Student: One aromatic residue stands out at this target's site: a phenylalanine on a helix, among charged and aliphatic neighbors. The target is the DUF6898 domain-containing protein from Rhodospirillaceae, and the binder is an antibody Fv.
Target sequence: MGTHQGNRPMTAKSSMPSRPREVLYEIRQSGAYMRVAAIDAETGIEAVMVGPASASLTTLQHNAARKLAFILSRNETPGR
Starting Fv, heavy then light chain: VH: EVQLVESGGGLIQPGGSLRLSCAASGLTLSSYQTSWVRQAPGKGLEWVSVIYLKGSTDYADSVKGRFTISRDNSKNTLYLQMNSLRAEDTAVYYCARKLSADESWGQGTLVTVSS VL: DIQMTQSPSSLSASVGDRVTITCQASQDIDIYLNWYQQKPGKAPKLLIYDASSLQTGVPSRFSGSGSGTDFTFTISSLQPEDIATYYCQQRRGIPYTFGQGTRLEIK

Structure prediction before any mutation:
Amino acid sequence: MGTHQGNRPMTAKSSMPSRPREVLYEIRQSGAYMRVAAIDAETGIEAVMVGPASASLTTLQHNAARKLAFILSRNETPGR
Amino acid sequence: EVQLVESGGGLIQPGGSLRLSCAASGLTLSSYQTSWVRQAPGKGLEWVSVIYLKGSTDYADSVKGRFTISRDNSKNTLYLQMNSLRAEDTAVYYCARKLSADESWGQGTLVTVSS
Amino acid sequence: DIQMTQSPSSLSASVGDRVTITCQASQDIDIYLNWYQQKPGKAPKLLIYDASSLQTGVPSRFSGSGSGTDFTFTISSLQPEDIATYYCQQRRGIPYTFGQGTRLEIK
């Protein structure tokens, strides 16, 4: 199963005032750990959450998407 | 097999212009961040510019206003237009493509800016 | 800009030695740090991404660790083919700056 709809427009927890951004996910499991990358479909810029393989995938995806939003806002801000 | 092949390097005088090309095969460039990274002789790596999946761009301050990155999707080719060249732009220029851990580099093309 | 400082600038070691290279970021970059190997006349090759994840096809003697501002790259048992210059690069934000490089030689 690939992309979740959690980052679609109008989700209550991702209420940015600008255009909704499509987010893609890459999930890799390495032994006891799971790496979840949230990837911005426009740029390919990513943020990563790593957690136990037993952790909620939905929670890891949500947190990765929040980290991604932060990274994207800093990349667009003058002055670094 | 994925290949990135740079071309267009050469000797140019200060103030001149040059366009580099990076032809890709085995992949679709618009599915990746594609970038130019340069390396002056005997020196380290310096990120120059990126064009993102949907075509927005960013530049290092040292080249902003003088260099333009672009991509022609029909030719699957990345370009770097370099204007107002300076001696400090002398370097091997690499193209690279990246999406997450999926990353590869071309062989580089040498640009020498000298009187 | 985020500055990346590598240490040492160069080192010599014997085959079989454990080699350690460090990289320090001027501000928090989380885990968004890559390590590259560059052999003379060749393009850089990605060895480690996200600070500690080993790229496909890279020998297991290579490893990385760290988060935040302090990062370590290790070769557990140096091999002759590991002669190269090694670079860290931060991927937290543009410009995606590299460390100055560490030149590794065999004694």
How should I read the residue names?

Tutor: H: and L: mark the antibody's heavy and light chains, each numbered sequentially as shown, not by an antibody scheme. Names without a prefix belong to the target. The structures are modelled, and every gain, loss or unchanged result we discuss is likewise a computational estimate, not a measurement. Each variant is compared with the reference, the best design so far.

Student: Start with threonine in place of H:Ala101, in CDR-H3, plus lysine in place of L:Tyr96, in CDR-L3.

Tutor: This pair is predicted to strengthen binding, and it becomes the reference. H:Ala101 has only a marginal contact with the target's Arg28. H:Thr101 hydrogen-bonds to Glu26 and Arg28, and its backbone also bonds to Glu26. Threonine's hydroxyl, which alanine lacks, probably helps. L:96 stays at the margin with either residue. The pose moves too, costing H:Gln33 its contacts with Gly44, so the gain can't be assigned to one mutation.

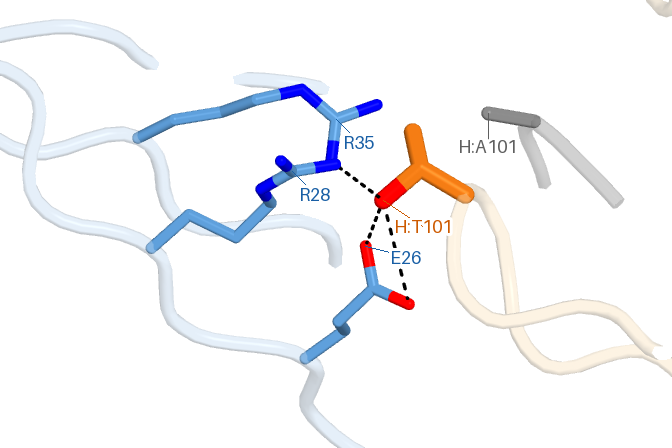
Threonine (orange) in place of H:Ala101 (gray), with the target's Glu26, Arg28 and Arg35 in blue. Throughout, dashed lines are the polar contacts of just the one model drawn; only those that persist from model to model count as bonds in the text.

Student: Now histidine in place of H:Leu99, in CDR-H3, and tryptophan in place of L:Asp50, in CDR-L2.

Tutor: Computed binding goes down sharply, so the reference stands. In it, H:Leu99 packs against the target's Glu26 and Ile39, while L:Asp50 forms a salt bridge with Arg35. The variant has no pose reliable enough to show new contacts. Uncharged tryptophan can't replace that salt bridge, which may matter, but the histidine could be equally to blame.

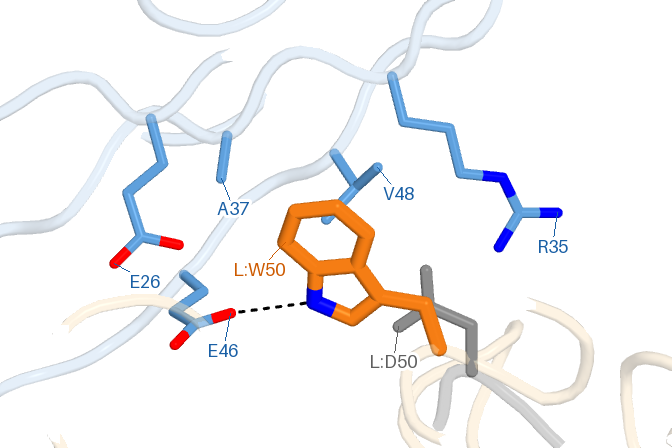
Tryptophan in place of L:Asp50, with the target's Glu26, Arg35, Ala37, Glu46 and Val48.

Student: What about arginine in place of H:Tyr52, in CDR-H2, alanine in place of H:Ser100, in CDR-H3, and valine in place of L:Thr56, in CDR-L2?

Tutor: The modelled interaction gets much weaker, and none of the three is kept. In the reference, H:Tyr52 packs on the target's Glu42, Thr43 and Gly44, H:Ser100 hydrogen-bonds to Arg35 and Glu46, and L:Thr56 hydrogen-bonds to Arg28. No trustworthy pose shows what replaces them. Alanine and valine both lack a hydroxyl, so lost hydrogen bonds are a plausible part of the problem.

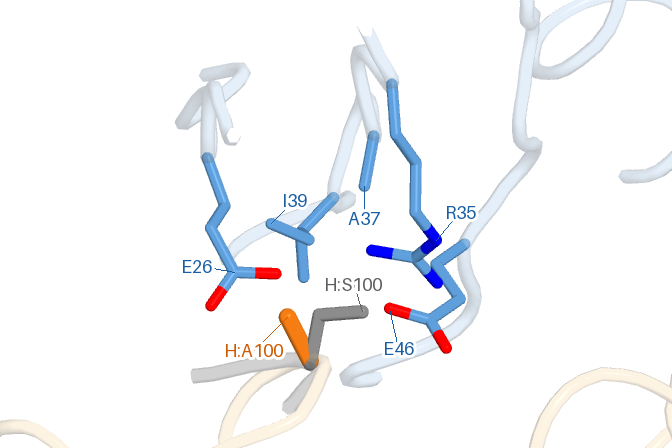
Alanine in place of H:Ser100, with the target's Glu26, Arg35, Ala37, Ile39 and Glu46.

Student: Next, glycine in place of H:Gln33, in CDR-H1, asparagine in place of H:Asp102, in CDR-H3, and histidine in place of L:Tyr49, in the light-chain framework.

Tutor: This variant is predicted to impair binding severely; the reference is unchanged. The antibody adopts a different pose. L:Tyr49 packs on the target's Arg28 and Arg35, but L:His49 has no lasting contact. H:Asp102 loses its backbone hydrogen bond to Glu26, and H:33 goes from one marginal contact to another. Smaller side chains at H:33 and L:49 may cover too little of the target, though the three mutations can't be separated.

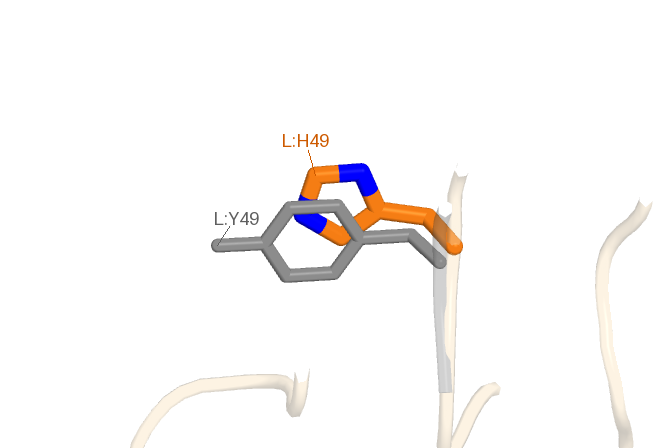
Histidine in place of L:Tyr49, with the old binder laid onto the new pose and no target residue close enough to be drawn.

Student: Try glycine in place of H:Leu99 and arginine in place of H:Ser100, both in CDR-H3, with methionine in place of L:Ile94, in CDR-L3.

Tutor: Computed binding goes down by a large margin, and the reference stays. H:Leu99 packs on the target's Glu26 and Ile39, and H:Ser100 packs on Glu26 and hydrogen-bonds to Arg35 and Glu46. L:Ile94 sits only at the edge. The new contacts can't be read with confidence. Glycine has no side chain to pack with, a likely cost, but the arginine changes the same loop.

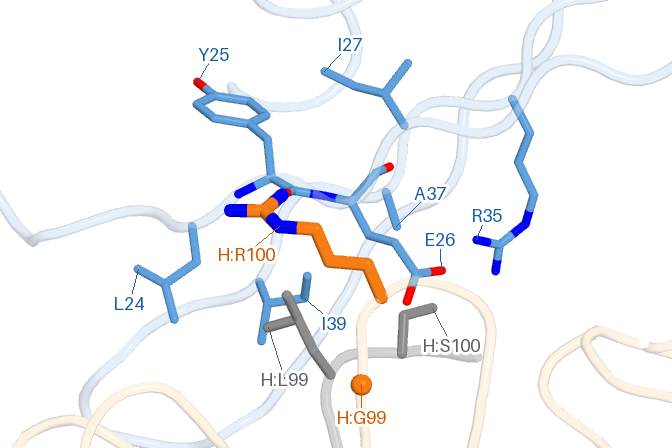
Arginine in place of H:Ser100 and glycine in place of H:Leu99, laid onto the earlier pose, with target residues including Glu26, Arg35 and Ile39.

Student: Then isoleucine in place of H:Leu53, in CDR-H2, phenylalanine in place of H:Leu99, and phenylalanine in place of L:Gly93, in CDR-L3.

Tutor: The modelled interaction gets stronger, so all three mutations enter the reference. H:Phe99 keeps the packing on the target's Glu26 and Ile39 and extends it to Leu24 and Tyr25. H:Ile53 still packs on Leu24 and gains a backbone-to-backbone hydrogen bond with Ala41. L:Phe93 only grazes Asn75. The larger aromatic surface at H:99 may contribute, but it isn't tested alone.

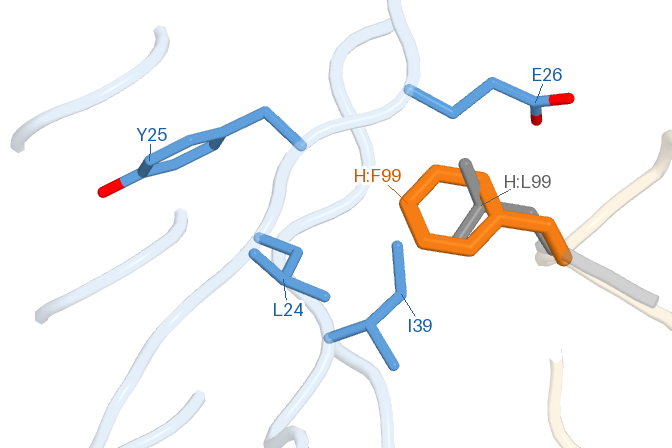
Phenylalanine in place of H:Leu99, with the target's Leu24, Tyr25, Glu26 and Ile39.

Student: Four together: arginine in place of H:Ser56, in CDR-H2; valine in place of L:Ile29 and phenylalanine in place of L:Tyr32, both in CDR-L1; and valine in place of L:Ile94.

Tutor: The set is predicted to improve binding and becomes the reference, yet its contacts don't explain why. H:Ser56 gives up a hydrogen bond to the backbone of the target's Glu42, and H:Arg56 makes only slight contact there. L:Phe32 packs on Glu46 and Val48 but loses the tyrosine's hydrogen bonds to Val48 and Lys67. L:Val94 drops the packing on Ile45, and L:29 touches nothing steadily before or after.

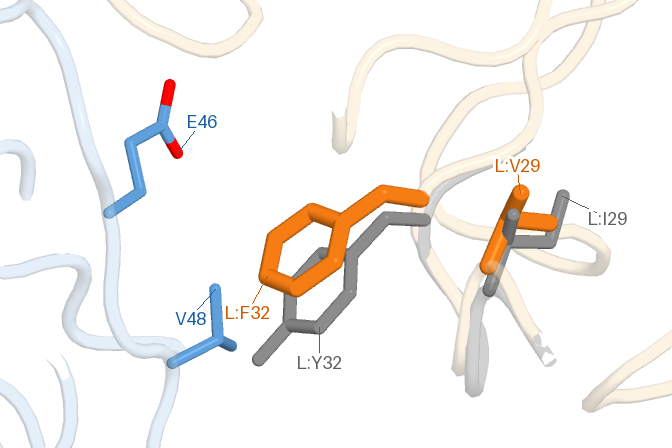
Phenylalanine in place of L:Tyr32 and valine in place of L:Ile29, with the old binder laid onto the new pose and the target's Glu46 and Val48.

Student: Now two in CDR-L3: valine in place of L:Arg92 and leucine in place of L:Lys96.

Tutor: Computed binding goes up, and both are carried forward. L:Arg92 has no steady contact in the previous reference; L:Val92 packs on the target's Ile71, and its backbone hydrogen-bonds to Asn75. Valine's nonpolar side chain plausibly suits isoleucine. L:96 remains without a steady contact. As the pose shifts, H:Gln33 regains its hydrogen bond to Gly44's backbone and H:Tyr52 packs on Ile45, so the benefit may be shared.

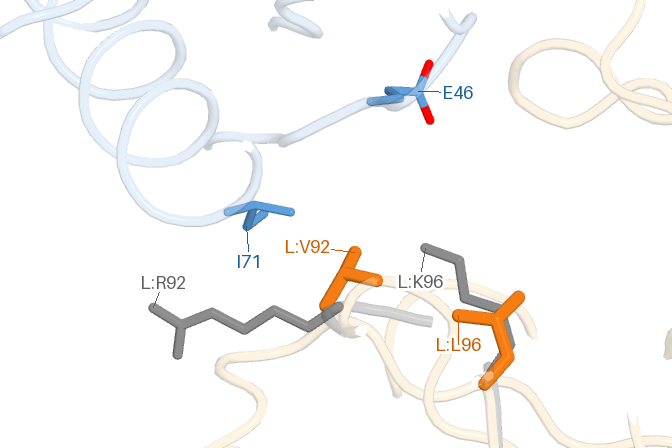
Valine in place of L:Arg92 and leucine in place of L:Lys96, with the old binder laid onto the new pose and the target's Glu46 and Ile71.

Student: How about histidine in place of H:Arg56 and lysine in place of L:Asp50?

Tutor: Binding is predicted to weaken greatly, and neither is kept. In the current pose, H:Arg56 forms salt bridges with the target's Glu42 and Glu76, and L:Asp50 forms one with Arg35. The variant's own pose is too uncertain to interpret. Lysine would set a positive charge where Arg35 needs a negative partner, a probable penalty, although the histidine is never separated from it.

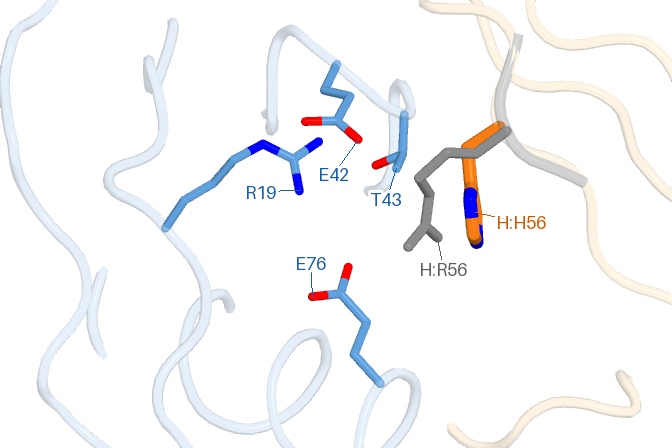
Histidine in place of H:Arg56, laid onto the earlier pose, with the target's Arg19, Glu42, Thr43 and Glu76.

Student: Serine in place of L:Arg91 and tyrosine in place of L:Phe93, both in CDR-L3?

Tutor: The modelled interaction gets far weaker, leaving the reference as it is. L:Arg91 has a salt bridge with the target's Glu46 and a hydrogen bond to its backbone, despite lying near Arg35. L:Ser91 merely brushes Ile71. L:Phe93 packs on Phe70, Ile71 and Arg74, whereas L:Tyr93 packs on Arg74 and Arg80 in a different pose. Uncharged serine can't pair with Glu46, which may explain part of the loss.

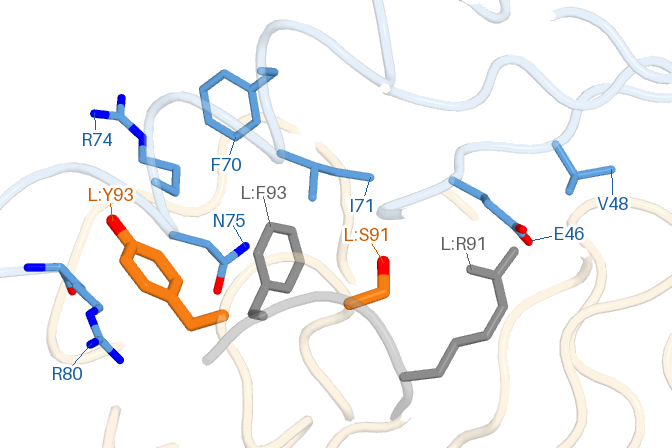
Tyrosine in place of L:Phe93 and serine in place of L:Arg91, with target residues including Glu46, Phe70, Ile71 and Arg74.

Student: Another four: asparagine in place of H:Arg56, threonine in place of H:Ser100, glutamate in place of L:Asp30, in CDR-L1, and glutamine in place of L:Arg91.

Tutor: This variant is predicted to weaken binding by a wide margin, so it is dropped. The reference has H:Arg56 paired with the target's Glu42 and Glu76, L:Arg91 with Glu46, and L:Asp30 with Lys67, while H:Ser100 hydrogen-bonds to Glu26 and Glu46. No dependable pose replaces that picture. Two positive charges facing glutamates disappear, a likely cost, but four mutations leave the blame divided.

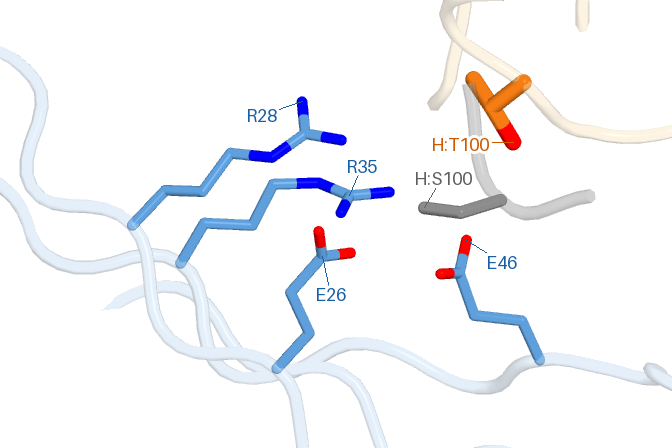
Threonine in place of H:Ser100, laid onto the earlier pose, with the target's Glu26, Arg28, Arg35 and Glu46.

Student: Consider lysine in place of H:Arg56, serine in place of L:Asp30, and tyrosine in place of L:Val92.

Tutor: Computed binding goes down, plainly but less drastically, and the reference holds. H:Lys56 barely reaches the target's Glu42 and Thr43, and L:Ser30 loses the Lys67 salt bridge. L:Tyr92 packs on Pro78 instead of Ile71. H:Lys54 does gain a salt bridge with Glu22, but H:Gln33 lets go of Gly44. Serine's lack of charge opposite Lys67 may be one cause among several.

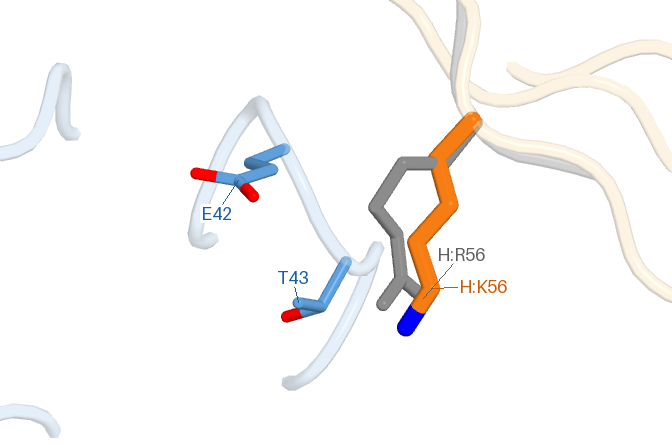
Lysine in place of H:Arg56, with the old binder laid onto the new pose and the target's Glu42 and Thr43.

Student: And phenylalanine in place of H:Tyr52, lysine in place of H:Arg56, and alanine in place of H:Thr101?

Tutor: Together they are predicted to impair binding badly, and the reference remains. H:Phe52 packs on the target's Glu46 rather than Thr43 and Ile45. H:Lys56 loses the salt bridges, and H:Ala101 packs on Val50 instead of hydrogen-bonding to Arg28. Alanine has no hydroxyl for that bond, a reasonable partial explanation. H:Gln33 and H:Phe99 also lose contacts as the pose moves.

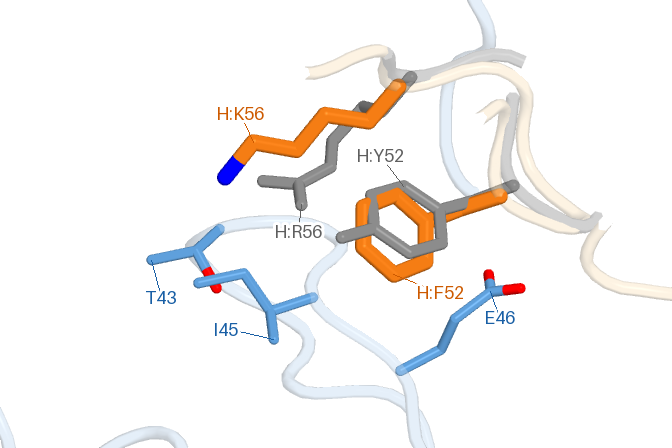
Lysine in place of H:Arg56 and phenylalanine in place of H:Tyr52, with the old binder laid onto the new pose and the target's Thr43, Ile45 and Glu46.

Student: Leucine in place of H:Tyr52, arginine in place of H:Ser100, and tryptophan in place of L:Ile31, in CDR-L1?

Tutor: The modelled interaction gets much weaker; nothing is carried forward. The antibody sits differently, with H:Leu52 packing on the target's Ala41, H:Arg100 on Arg19, and L:Trp31 only near Gly6. H:Ser100's hydrogen bonds to Glu26 and Glu46 are gone. Arginine may be too large for serine's place, but the other two mutations could also move the pose.

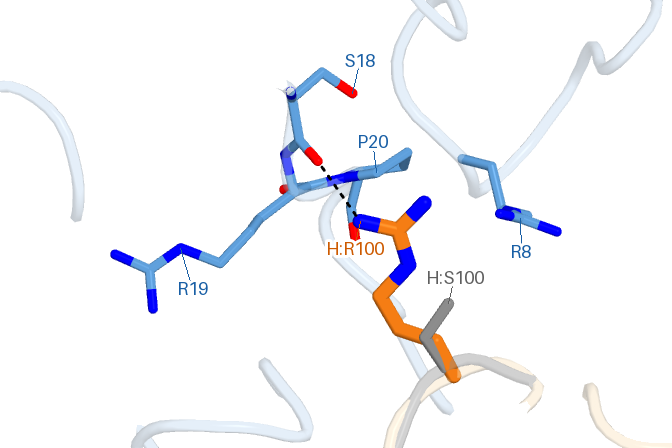
Arginine in place of H:Ser100, with the old binder laid onto the new pose and the target's Arg8, Ser18, Arg19 and Pro20.

Student: Glutamine in place of H:Lys54, in CDR-H2, with leucine in place of H:Phe99?

Tutor: Computed binding stays about level, so the reference is retained. H:Gln54 keeps both the packing on the target's Glu42 and the backbone-to-backbone hydrogen bond with it. H:Leu99 packs on Gly44 where H:Phe99 packs on Ile39. Both H:99 residues are large and nonpolar, which may be why little changes.

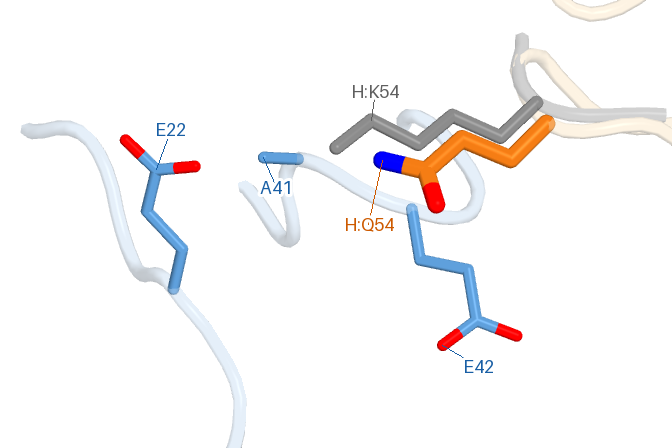
Glutamine in place of H:Lys54, with the target's Glu22, Ala41 and Glu42.

Student: Tryptophan in place of H:Ser100 and glutamate in place of L:Ile31?

Tutor: A large loss of binding is predicted, and the reference stays, although the contacts alone wouldn't suggest it. H:Trp100 packs on the target's Arg28, Arg35, Ala37, Glu46 and Val48, and L:Glu31 gains a salt bridge with Lys67. Against that, H:Gln33 stops packing on Gly44 and L:Gln27 loses its hydrogen bond to Arg74. Tryptophan's bulk may force the shift in pose, but that is only a guess.

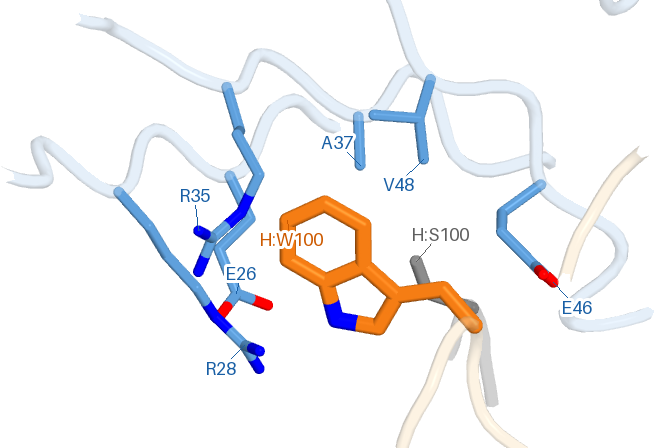
Tryptophan in place of H:Ser100, with the old binder laid onto the new pose and target residues including Arg28, Arg35 and Glu46.

Student: Leucine in place of H:Tyr52 with phenylalanine in place of H:Ser100?

Tutor: Computed binding goes down heavily, and the reference is unchanged. It has H:Tyr52 packing on the target's Thr43 and Ile45, and H:Ser100 hydrogen-bonding to Glu26 and Glu46. The variant gives no pose worth reading. Phenylalanine can't make serine's hydrogen bonds, a likely factor, but the leucine is changed alongside it.

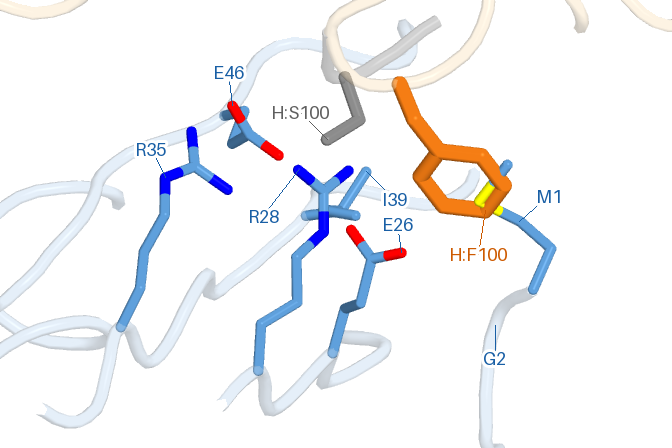
Phenylalanine in place of H:Ser100, laid onto the earlier pose, with target residues including Glu26, Arg35 and Glu46.

Student: So which design comes out on top?

Tutor: The reference set by valine at L:92 and leucine at L:96 does. Its predicted binding is far stronger than the starting design's, and its modelled interface is a confident one.
Final Fv, heavy then light chain: VH: EVQLVESGGGLIQPGGSLRLSCAASGLTLSSYQTSWVRQAPGKGLEWVSVIYIKGRTDYADSVKGRFTISRDNSKNTLYLQMNSLRAEDTAVYYCARKFSTDESWGQGTLVTVSS VL: DIQMTQSPSSLSASVGDRVTITCQASQDVDIFLNWYQQKPGKAPKLLIYDASSLQTGVPSRFSGSGSGTDFTFTISSLQPEDIATYYCQQRVFVPLTFGQGTRLEIK

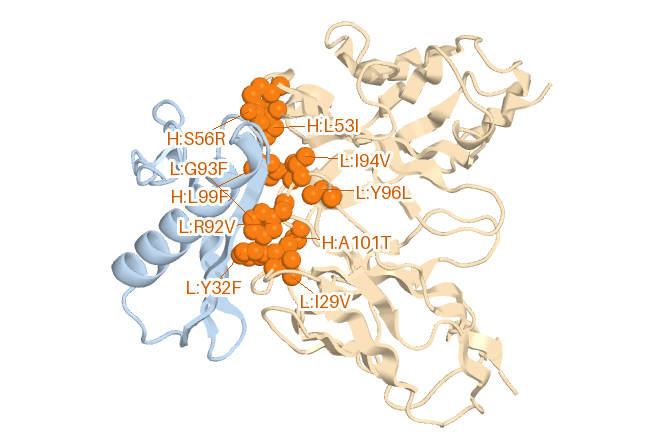
The whole final complex, with the target in pale blue, the binder in pale orange, and the side chains that differ from the start as orange spheres.

Student: What does this target want from a binder?

Tutor: The predictions favor matching its charges first. L:Asp50 faces Arg35, L:Asp30 faces Lys67, L:Arg91 faces Glu46, and H:Arg56 faces Glu42 and Glu76. Every replacement tried at these positions in the final framework belongs to a losing variant, even lysine at H:56 and glutamate at L:30, so the same charge may not be enough.

They also favor a small, hydrogen-bonding serine at H:100, near Glu26 and Glu46. Alanine, arginine, threonine, tryptophan and phenylalanine all appear there in variants with large losses. Threonine at H:101, near Arg28, and tyrosine at H:52, near Thr43 and Ile45, look worth keeping too.

Nonpolar side chains suit the rest: valine at L:92 against Ile71, phenylalanine at L:93 against Phe70, the aromatic residue you began with, and phenylalanine or leucine at H:99. H:54 seems more tolerant, since glutamine there comes with no predicted change.

What to avoid, then, is removing or reversing a paired charge, putting bulk at H:100, or placing glycine or histidine at H:99. Because these mutations always come in groups, each lesson is a lead to test singly, not a settled rule.